Designing an antibody Fv against UPF0225 protein G3480_17860

The target is the UPF0225 protein G3480_17860 from Pseudomonadota, or possibly one domain of it. Its binding site spans strands, helices and loops, with exposed aromatic and aliphatic side chains among charged ones.

Target sequence: MATTHCPCGSGRPFAECCGPFLEGGALPQTAEALMRSRYTAFALGAPDYLRSSWHSNTCPRDVLPNPTTKWTGLKIVATEAGGPNDIEGEVEFVARYKIQGRAHRLHERSRFVRENGEWRYLDGVLDPD

Starting Fv: VH: DVQLQESGPSLVKPSQTLSLTCSVTGDSDSSDEVSWIRKFPGNRLEYMGYVHPAGFIFYNPSLKSRISITRDTSKNQYYLDLNSVTTEDTATYYCANNLYKYWGQGTLVTVSA VL: DIVLTQSPATLSVTPGNSVSLSCRASQSIRRVLHWYQQKSHESPRLLIKYASKRESGIPSRFRGRGRGTRFRLSINSVETEDFGMYFCQQFYLRTSTFGGGTKLEIK

Predicted structure:
Amino acid sequence: MATTHCPCGSGRPFAECCGPFLEGGALPQTAEALMRSRYTAFALGAPDYLRSSWHSNTCPRDVLPNPTTKWTGLKIVATEAGGPNDIEGEVEFVARYKIQGRAHRLHERSRFVRENGEWRYLDGVLDPD
Amino acid sequence: DVQLQESGPSLVKPSQTLSLTCSVTGDSDSSDEVSWIRKFPGNRLEYMGYVHPAGFIFYNPSLKSRISITRDTSKNQYYLDLNSVTTEDTATYYCANNLYKYWGQGTLVTVSA
Amino acid sequence: DIVLTQSPATLSVTPGNSVSLSCRASQSIRRVLHWYQQKSHESPRLLIKYASKRESGIPSRFRGRGRGTRFRLSINSVETEDFGMYFCQQFYLRTSTFGGGTKLEIK
């Protein structure tokens, strides 16, 4: 349905926001777009997208998904660079999730770089500042 | 409050795999984050690996070919495997969570022929 | 990898006096440095997180400061229960390292 809002909290329909990225029809053009699409992949349970959008030097060997986790929101706090013509960028965000009804938050400032022309998640600092 | 407890063998032979369990109990919001740390004779601490809340595992690069961390969410247990051990792996092994706010008691593992 | 160098290796102090422990990082870790105390036969205890934020229940005589590559832990008016090992830890880029430790012992 074209009216389903994207889990990333952009206010746009999924099909017009993160959907093309997760479904493989398009590539994110900015670090923020990649970050939002990775959050949506967490929320929808798309681990293959998370691995393919990870920088090859930092991609974790192992993933232990918790299927009971419900991701409940994303807020972009700040960005630094990461525009369409940049080769590096940073995105600071707060993501919220619930496990067994208990609320949690993930606060991270993430680095993004281009690898073979495509934006990739490199690494991040938890609870910045 | 959260309680963590390490369990497993206290003696392992060289070249074998060291396998430990971290059991997590209590009502902490941070039970989804577990790190493994070890303390060598001589009081040096070494980070081994970290389970991120989203489920990713971030290993110490110096161990990455030898280490594996897994979990059983129904039992709230985390498992550490370290293969091809040598006497240099003799240490006290800890699990910890919530940015290392809560630590287990530690378990001494001796690697000896 | 980010190397943390602690100094001095051993620090002898008479109770009631104040001390300062040093931790240096091989590259900037901003403020993502944590301090731990470990007494004989005990697990490490978190004292200070993010360079300067005292953990709940830690006495005010423990103070941390620094950013970038240089960090210090101060203990004002050392008490007998403060003797033991002190470690710094960075967790800047999801792979953590610890310093080599400073032993605080009675003079």

All structures and binding effects here are computed and would need confirming by experiment. H: and L: mark the antibody's heavy and light chains, each numbered sequentially, and unprefixed residues belong to the target.

At the start, CDR-H2 lies against F42, W54, V63, W71, L106 and L126, while H:Y59 and nearby framework hydrogen-bond to R61. L:R30 and L:R94 form salt bridges with E90 and E108, and L:Y50 meets L126 and D127.

The first variant, H:D29T + H:V51T, is predicted to destabilize the complex. Neither position, in CDR-H1 and CDR-H2 respectively, holds a steady target contact before or after, so the contacts do not explain the loss.

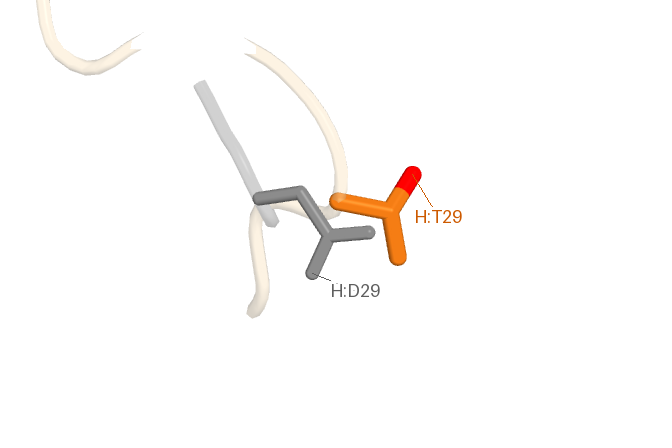
H:D29T, with the old binder laid onto the new pose, the old side chain gray and the new orange; target residues, blue in the close-ups, are too distant to appear here. The close-ups each come from a single predicted structure, whose polar contacts are dashed; a bond that most other predictions lack is treated as absent in the text.

With H:S28G + L:Y92F, predicted stability is about the same. The CDR-H1 position stays off the target. In CDR-L3, the phenylalanine rests against R111 where tyrosine had no steady contact, but this brings no net benefit.

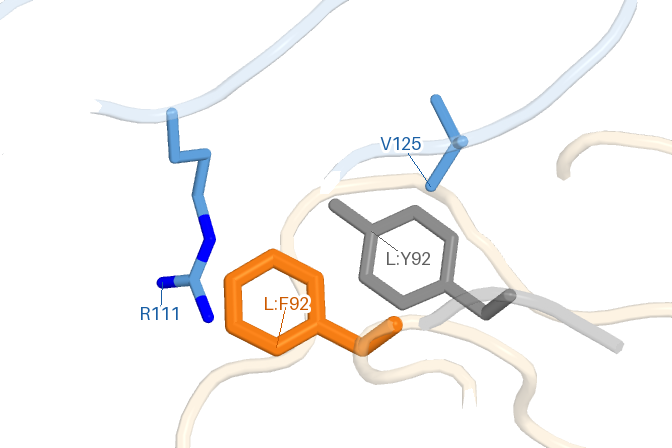
L:Y92F with R111 and V125.

H:G55I + H:F58E, both in CDR-H2, is predicted to destabilize the complex. Unlike the glycine, isoleucine reaches F42 and W71 and makes a backbone hydrogen bond with L64. However, H:F56 loses F42, and glutamate gives up the aromatic contact of H:F58 with W54. The new packing may come at the expense of the old.

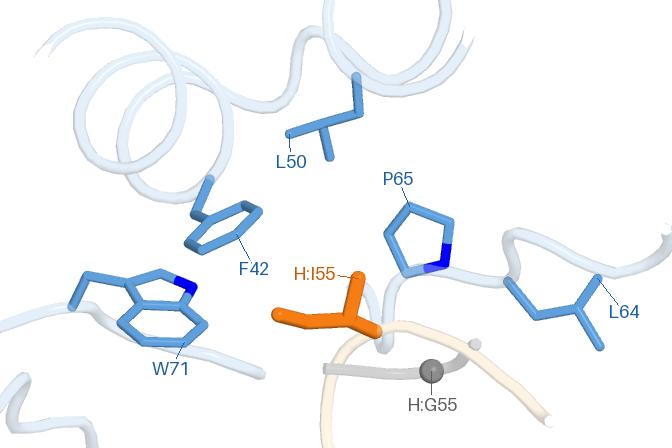
H:G55I with F42, L50, L64, P65 and W71.

A large destabilization is predicted for H:D29Y + H:P53L + H:F58L, and the Fv can no longer be placed reliably. H:P53 only grazes Y97, but its rigid ring may shape CDR-H2. The simultaneous loss of the phenylalanine against W54 prevents blaming it alone.

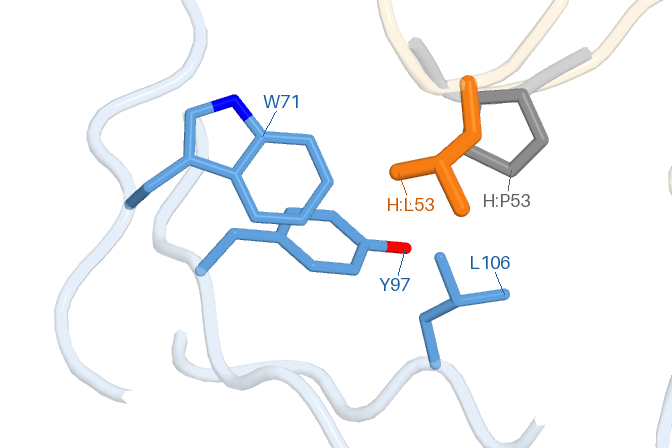
H:P53L with W71, Y97 and L106.

H:S30I + H:P53F + H:G55N is likewise predicted to destabilize the complex severely, leaving its geometry uncertain. The original serine and glycine have no steady target contacts. Proline replacement is common to this variant and the previous one, which suggests, without proving, that the CDR-H2 turn depends on it.

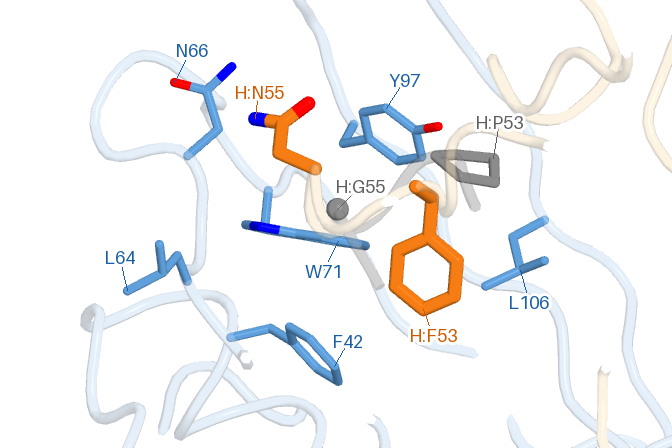
H:P53F and H:G55N with F42, L64, N66, W71, Y97 and L106.

The CDR-H1 pair H:D29T + H:D32M is predicted to destabilize the complex. Methionine reaches I99, which the aspartate did not steadily touch, and threonine stays clear of the target. That added hydrophobic contact leaves the loss unexplained.

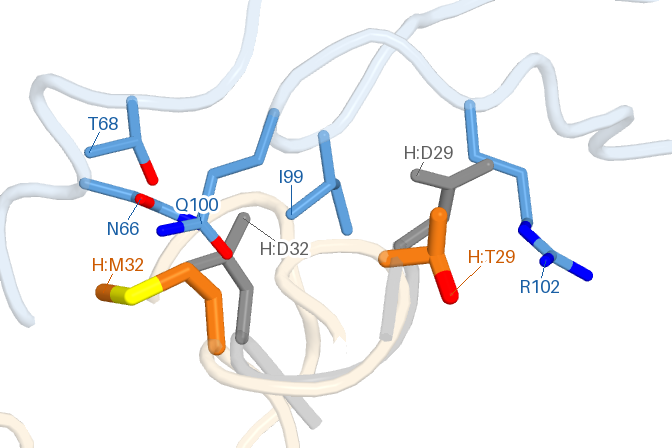
H:D32M and H:D29T near N66, T68, I99, Q100 and R102, with the old binder laid onto the new pose.

On its own, L:R94I in CDR-L3 is predicted to destabilize the complex. Arginine makes a salt bridge with E108 and a hydrogen bond to Y121, whereas isoleucine merely lies against G124. The H:Y59 hydrogen bond to R61 also goes. A nonpolar side chain seems a poor exchange in these polar surroundings.

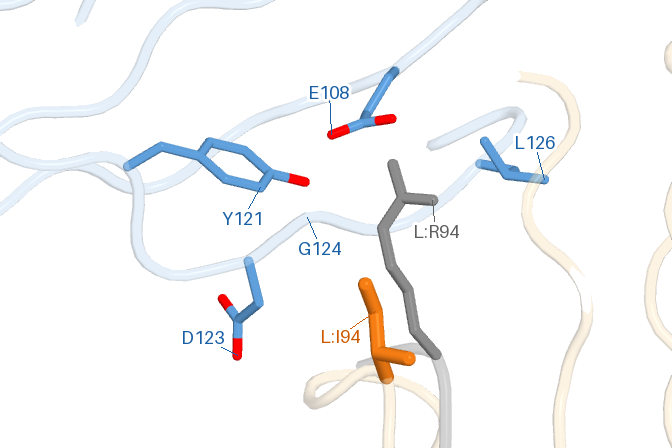
L:R94I with E108, Y121, D123, G124 and L126.

H:D29Q + H:L99V leaves predicted stability essentially unchanged. Glutamine just brushes R105, and in CDR-H3 valine sits against D127, which leucine only grazed. These modest adjustments appear to be tolerated.

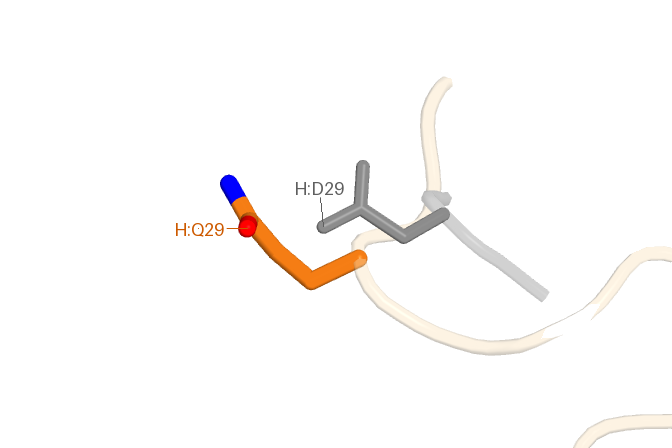
H:D29Q, with the old binder laid onto the new pose and no target residue near enough to draw.

For H:I57F + L:Y50W, the prediction is a strongly destabilized complex with no dependable binding arrangement. H:I57 in CDR-H2 lies at the edge of P60 and D62, while L:Y50 in CDR-L2 hydrogen-bonds to the L126 backbone and contacts D127. Tryptophan lacks the tyrosine hydroxyl, and either larger ring could crowd its surroundings.

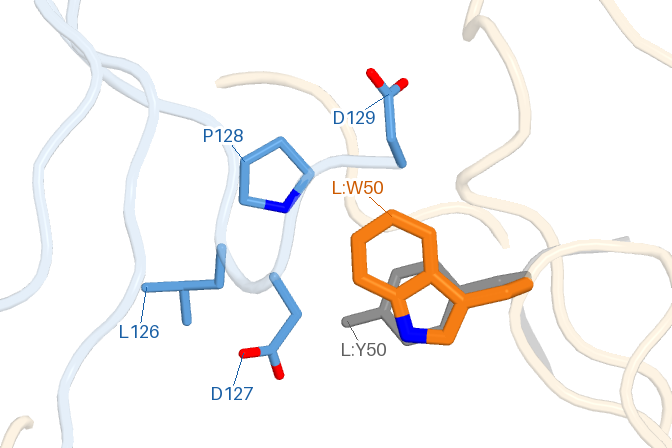
L:Y50W with L126, D127, P128 and D129, the variant laid onto the earlier design's pose.

H:D29N + H:F56L is predicted to destabilize the complex. Asparagine stays off the target, and leucine keeps the phenylalanine's partners, F42, W54 and V63. An aromatic ring may fill this hydrophobic patch better, though neither mutation is tested alone.

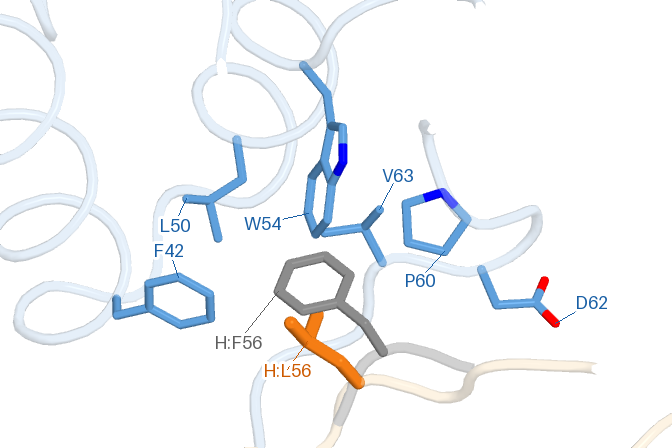
H:F56L with F42, L50, W54, P60, D62 and V63.

Little change in stability is predicted for H:D32P + H:A54S + H:F58E. Proline gains Y97 and I99, serine keeps the alanine's contacts with F42 and W71, and glutamate again loses W54. Elsewhere, L:K53 forms a salt bridge with D129. Gains and losses may cancel, and the starting Fv remains the best design so far.

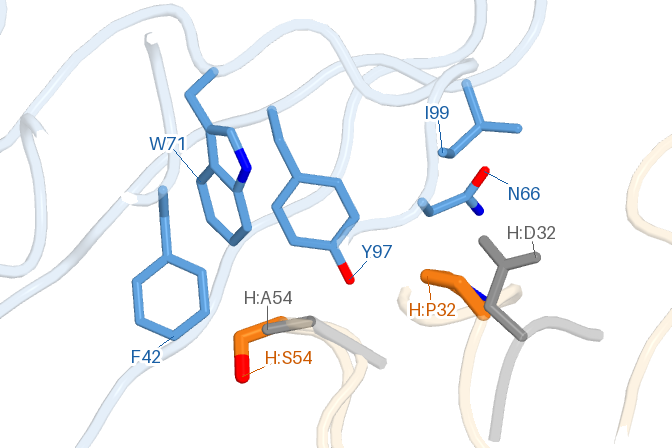
H:A54S and H:D32P with F42, N66, W71, Y97 and I99.

H:D32P + L:E55L + L:Y92R is predicted to stabilize the complex, and all three mutations are carried forward. Proline nestles against Y97, I99 and H104, a surface plausibly better suited to its nonpolar ring than to aspartate. L:L55 in CDR-L2, like the glutamate, has no steady contact. L:R92 reaches V125 despite the like charge of nearby R111.

Alongside it, L:L93 now contacts G124 and L126 and makes a backbone hydrogen bond with G124, while the L:R94 salt bridge to E108 and the H:K64 bond to R61 are lost. CDR-L3 appears to have resettled, but no single mutation can take the credit.

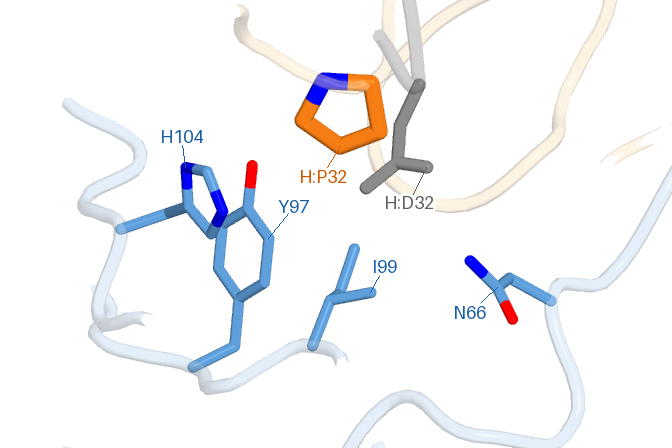
H:D32P with N66, Y97, I99 and H104.

Added to this design, L:R94S is predicted to stabilize the complex further and is kept. The arginine by now contacts T58 and the N57 backbone. Serine retains T58 and hydrogen-bonds to D123, which L:R92 also comes to touch. A small hydroxyl-bearing side chain probably lets the loop sit closer while satisfying the carboxylate. The earlier isoleucine offered no such donor, though it was tried in a different background.

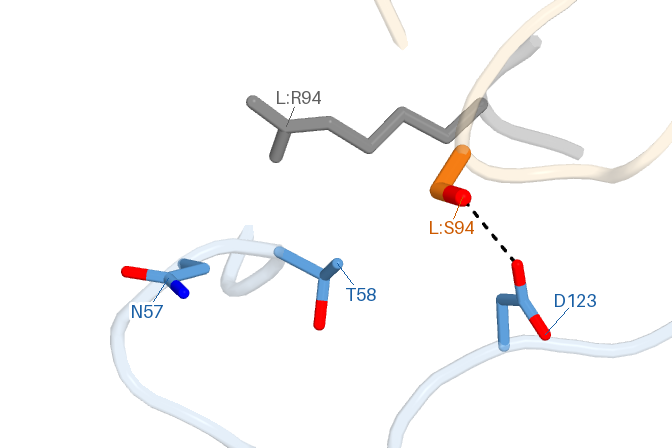
L:R94S with N57, T58 and D123.

L:R92H + L:L93I is also predicted to stabilize the complex, becoming the best design so far. Histidine keeps V125, gives up the arginine's contacts with R111 and D123, and removes a full positive charge from beside R111. Isoleucine retains the leucine's contacts, adding E108 and a backbone hydrogen bond to D123. H:F58 also gains P60. Less repulsion, a closer fit or both could be responsible.

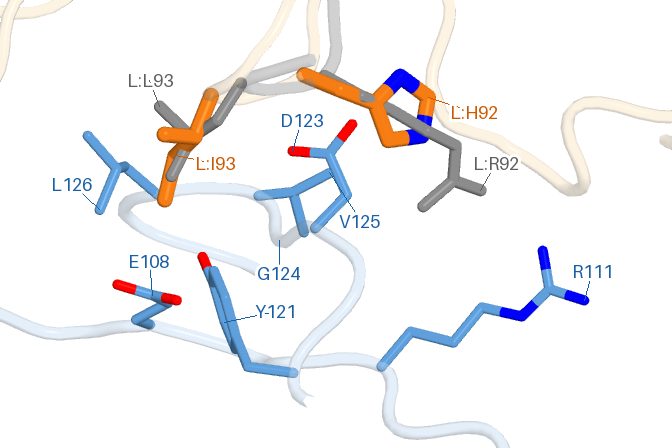
L:L93I and L:R92H with E108, R111, Y121, D123, G124, V125 and L126.

H:D29I + H:A54L + L:H92R makes no clear difference to predicted stability and is not kept. Isoleucine reaches R102, leucine adds Y97 to the alanine's F42 and W71, and arginine forms a salt bridge with D123, though it again neighbors R111. Meanwhile H:P32 loses Y97, I99 and H104, perhaps displaced by the bulkier leucine.

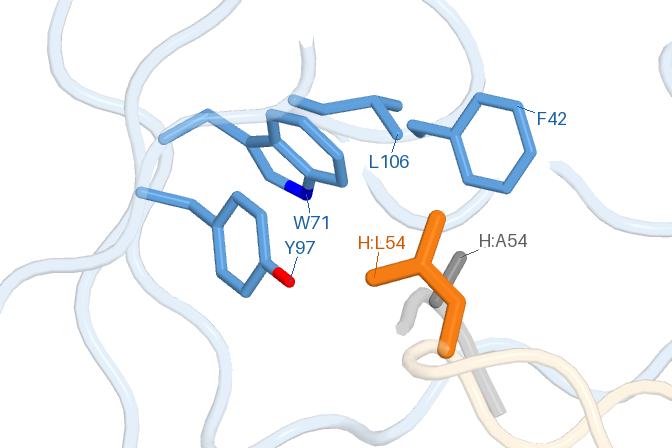
H:A54L with F42, W71, Y97 and L106.

Without the light-chain mutation, H:D29I + H:A54L is predicted to destabilize the complex. Isoleucine now has no steady contact, and leucine touches only the partners alanine already had, so its bulk may be awkward there. The comparison suggests that L:R92 compensates in the previous variant, and that arginine is not simply unfavorable beside R111.

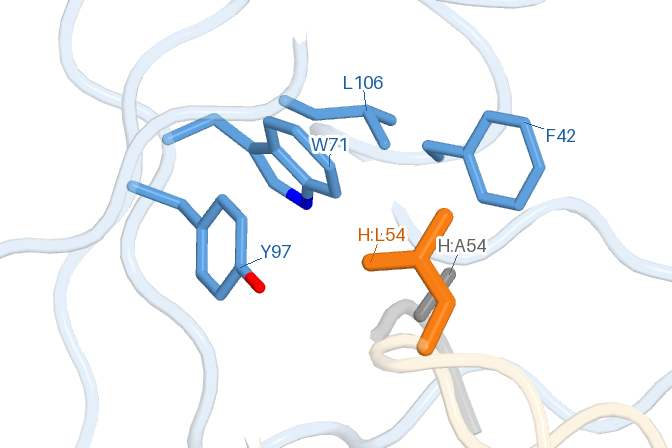
H:A54L with F42, W71, Y97 and L106.

L:R30K in CDR-L1 is predicted to leave stability about where it was, and is not adopted. Lysine preserves the salt bridge with E90, suggesting that either positive side chain serves. Elsewhere, H:S28 gains a backbone hydrogen bond to R102 and H:Y59 loses its bond to R61.

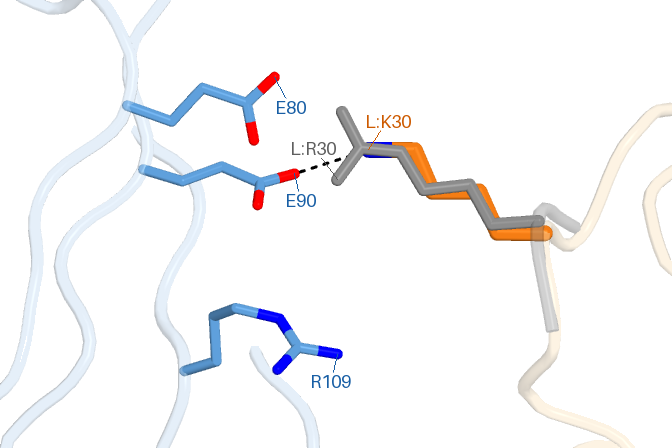
L:R30K with E80, E90 and R109.

The best design overall carries H:D32P + L:E55L + L:Y92H + L:L93I + L:R94S. Its complex is predicted to be far more stable than the starting one, with a confidently modelled interface.

Final Fv: VH: DVQLQESGPSLVKPSQTLSLTCSVTGDSDSSPEVSWIRKFPGNRLEYMGYVHPAGFIFYNPSLKSRISITRDTSKNQYYLDLNSVTTEDTATYYCANNLYKYWGQGTLVTVSA VL: DIVLTQSPATLSVTPGNSVSLSCRASQSIRRVLHWYQQKSHESPRLLIKYASKRLSGIPSRFRGRGRGTRFRLSINSVETEDFGMYFCQQFHISTSTFGGGTKLEIK

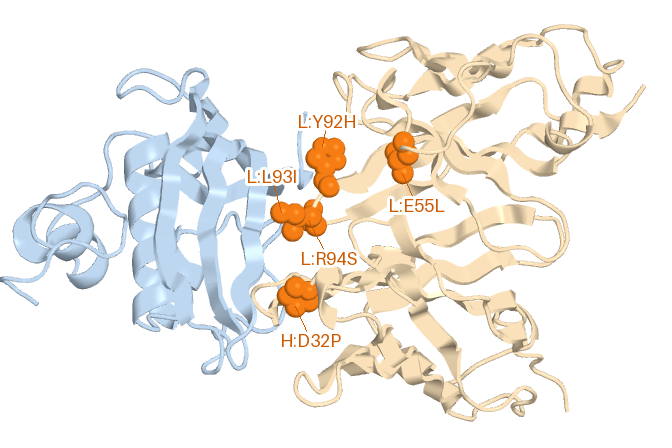
The whole final complex, with the target pale blue, the binder pale orange and side chains that differ from the start as orange spheres.

Against this target, the predictions favor hydrophobic cover for F42, W54, P60, V63 and W71, supplied by aromatic H:F56 and H:F58 and a small residue at H:54, with proline at H:32 against Y97, I99 and H104. Along D123 to L126 they favor a close-fitting CDR-L3: histidine or possibly arginine at L:92, a branched aliphatic at L:93, and serine at L:94 bonding to D123. The modelled interface also retains H:Y59 at R61, L:Y50 at the L126 backbone and a positive charge at L:30 for E90, with salt bridges from H:D27 to R102 and L:K49 to D129.

The predictions argue against isoleucine at L:94 and, less directly because the mutations came in groups, against replacing H:P53, swapping H:F56 for leucine, or adding bulk at H:54, H:55, H:57 or L:50. Extra hydrophobic contact is no guarantee of a predicted gain, especially where it disturbs packing already in place.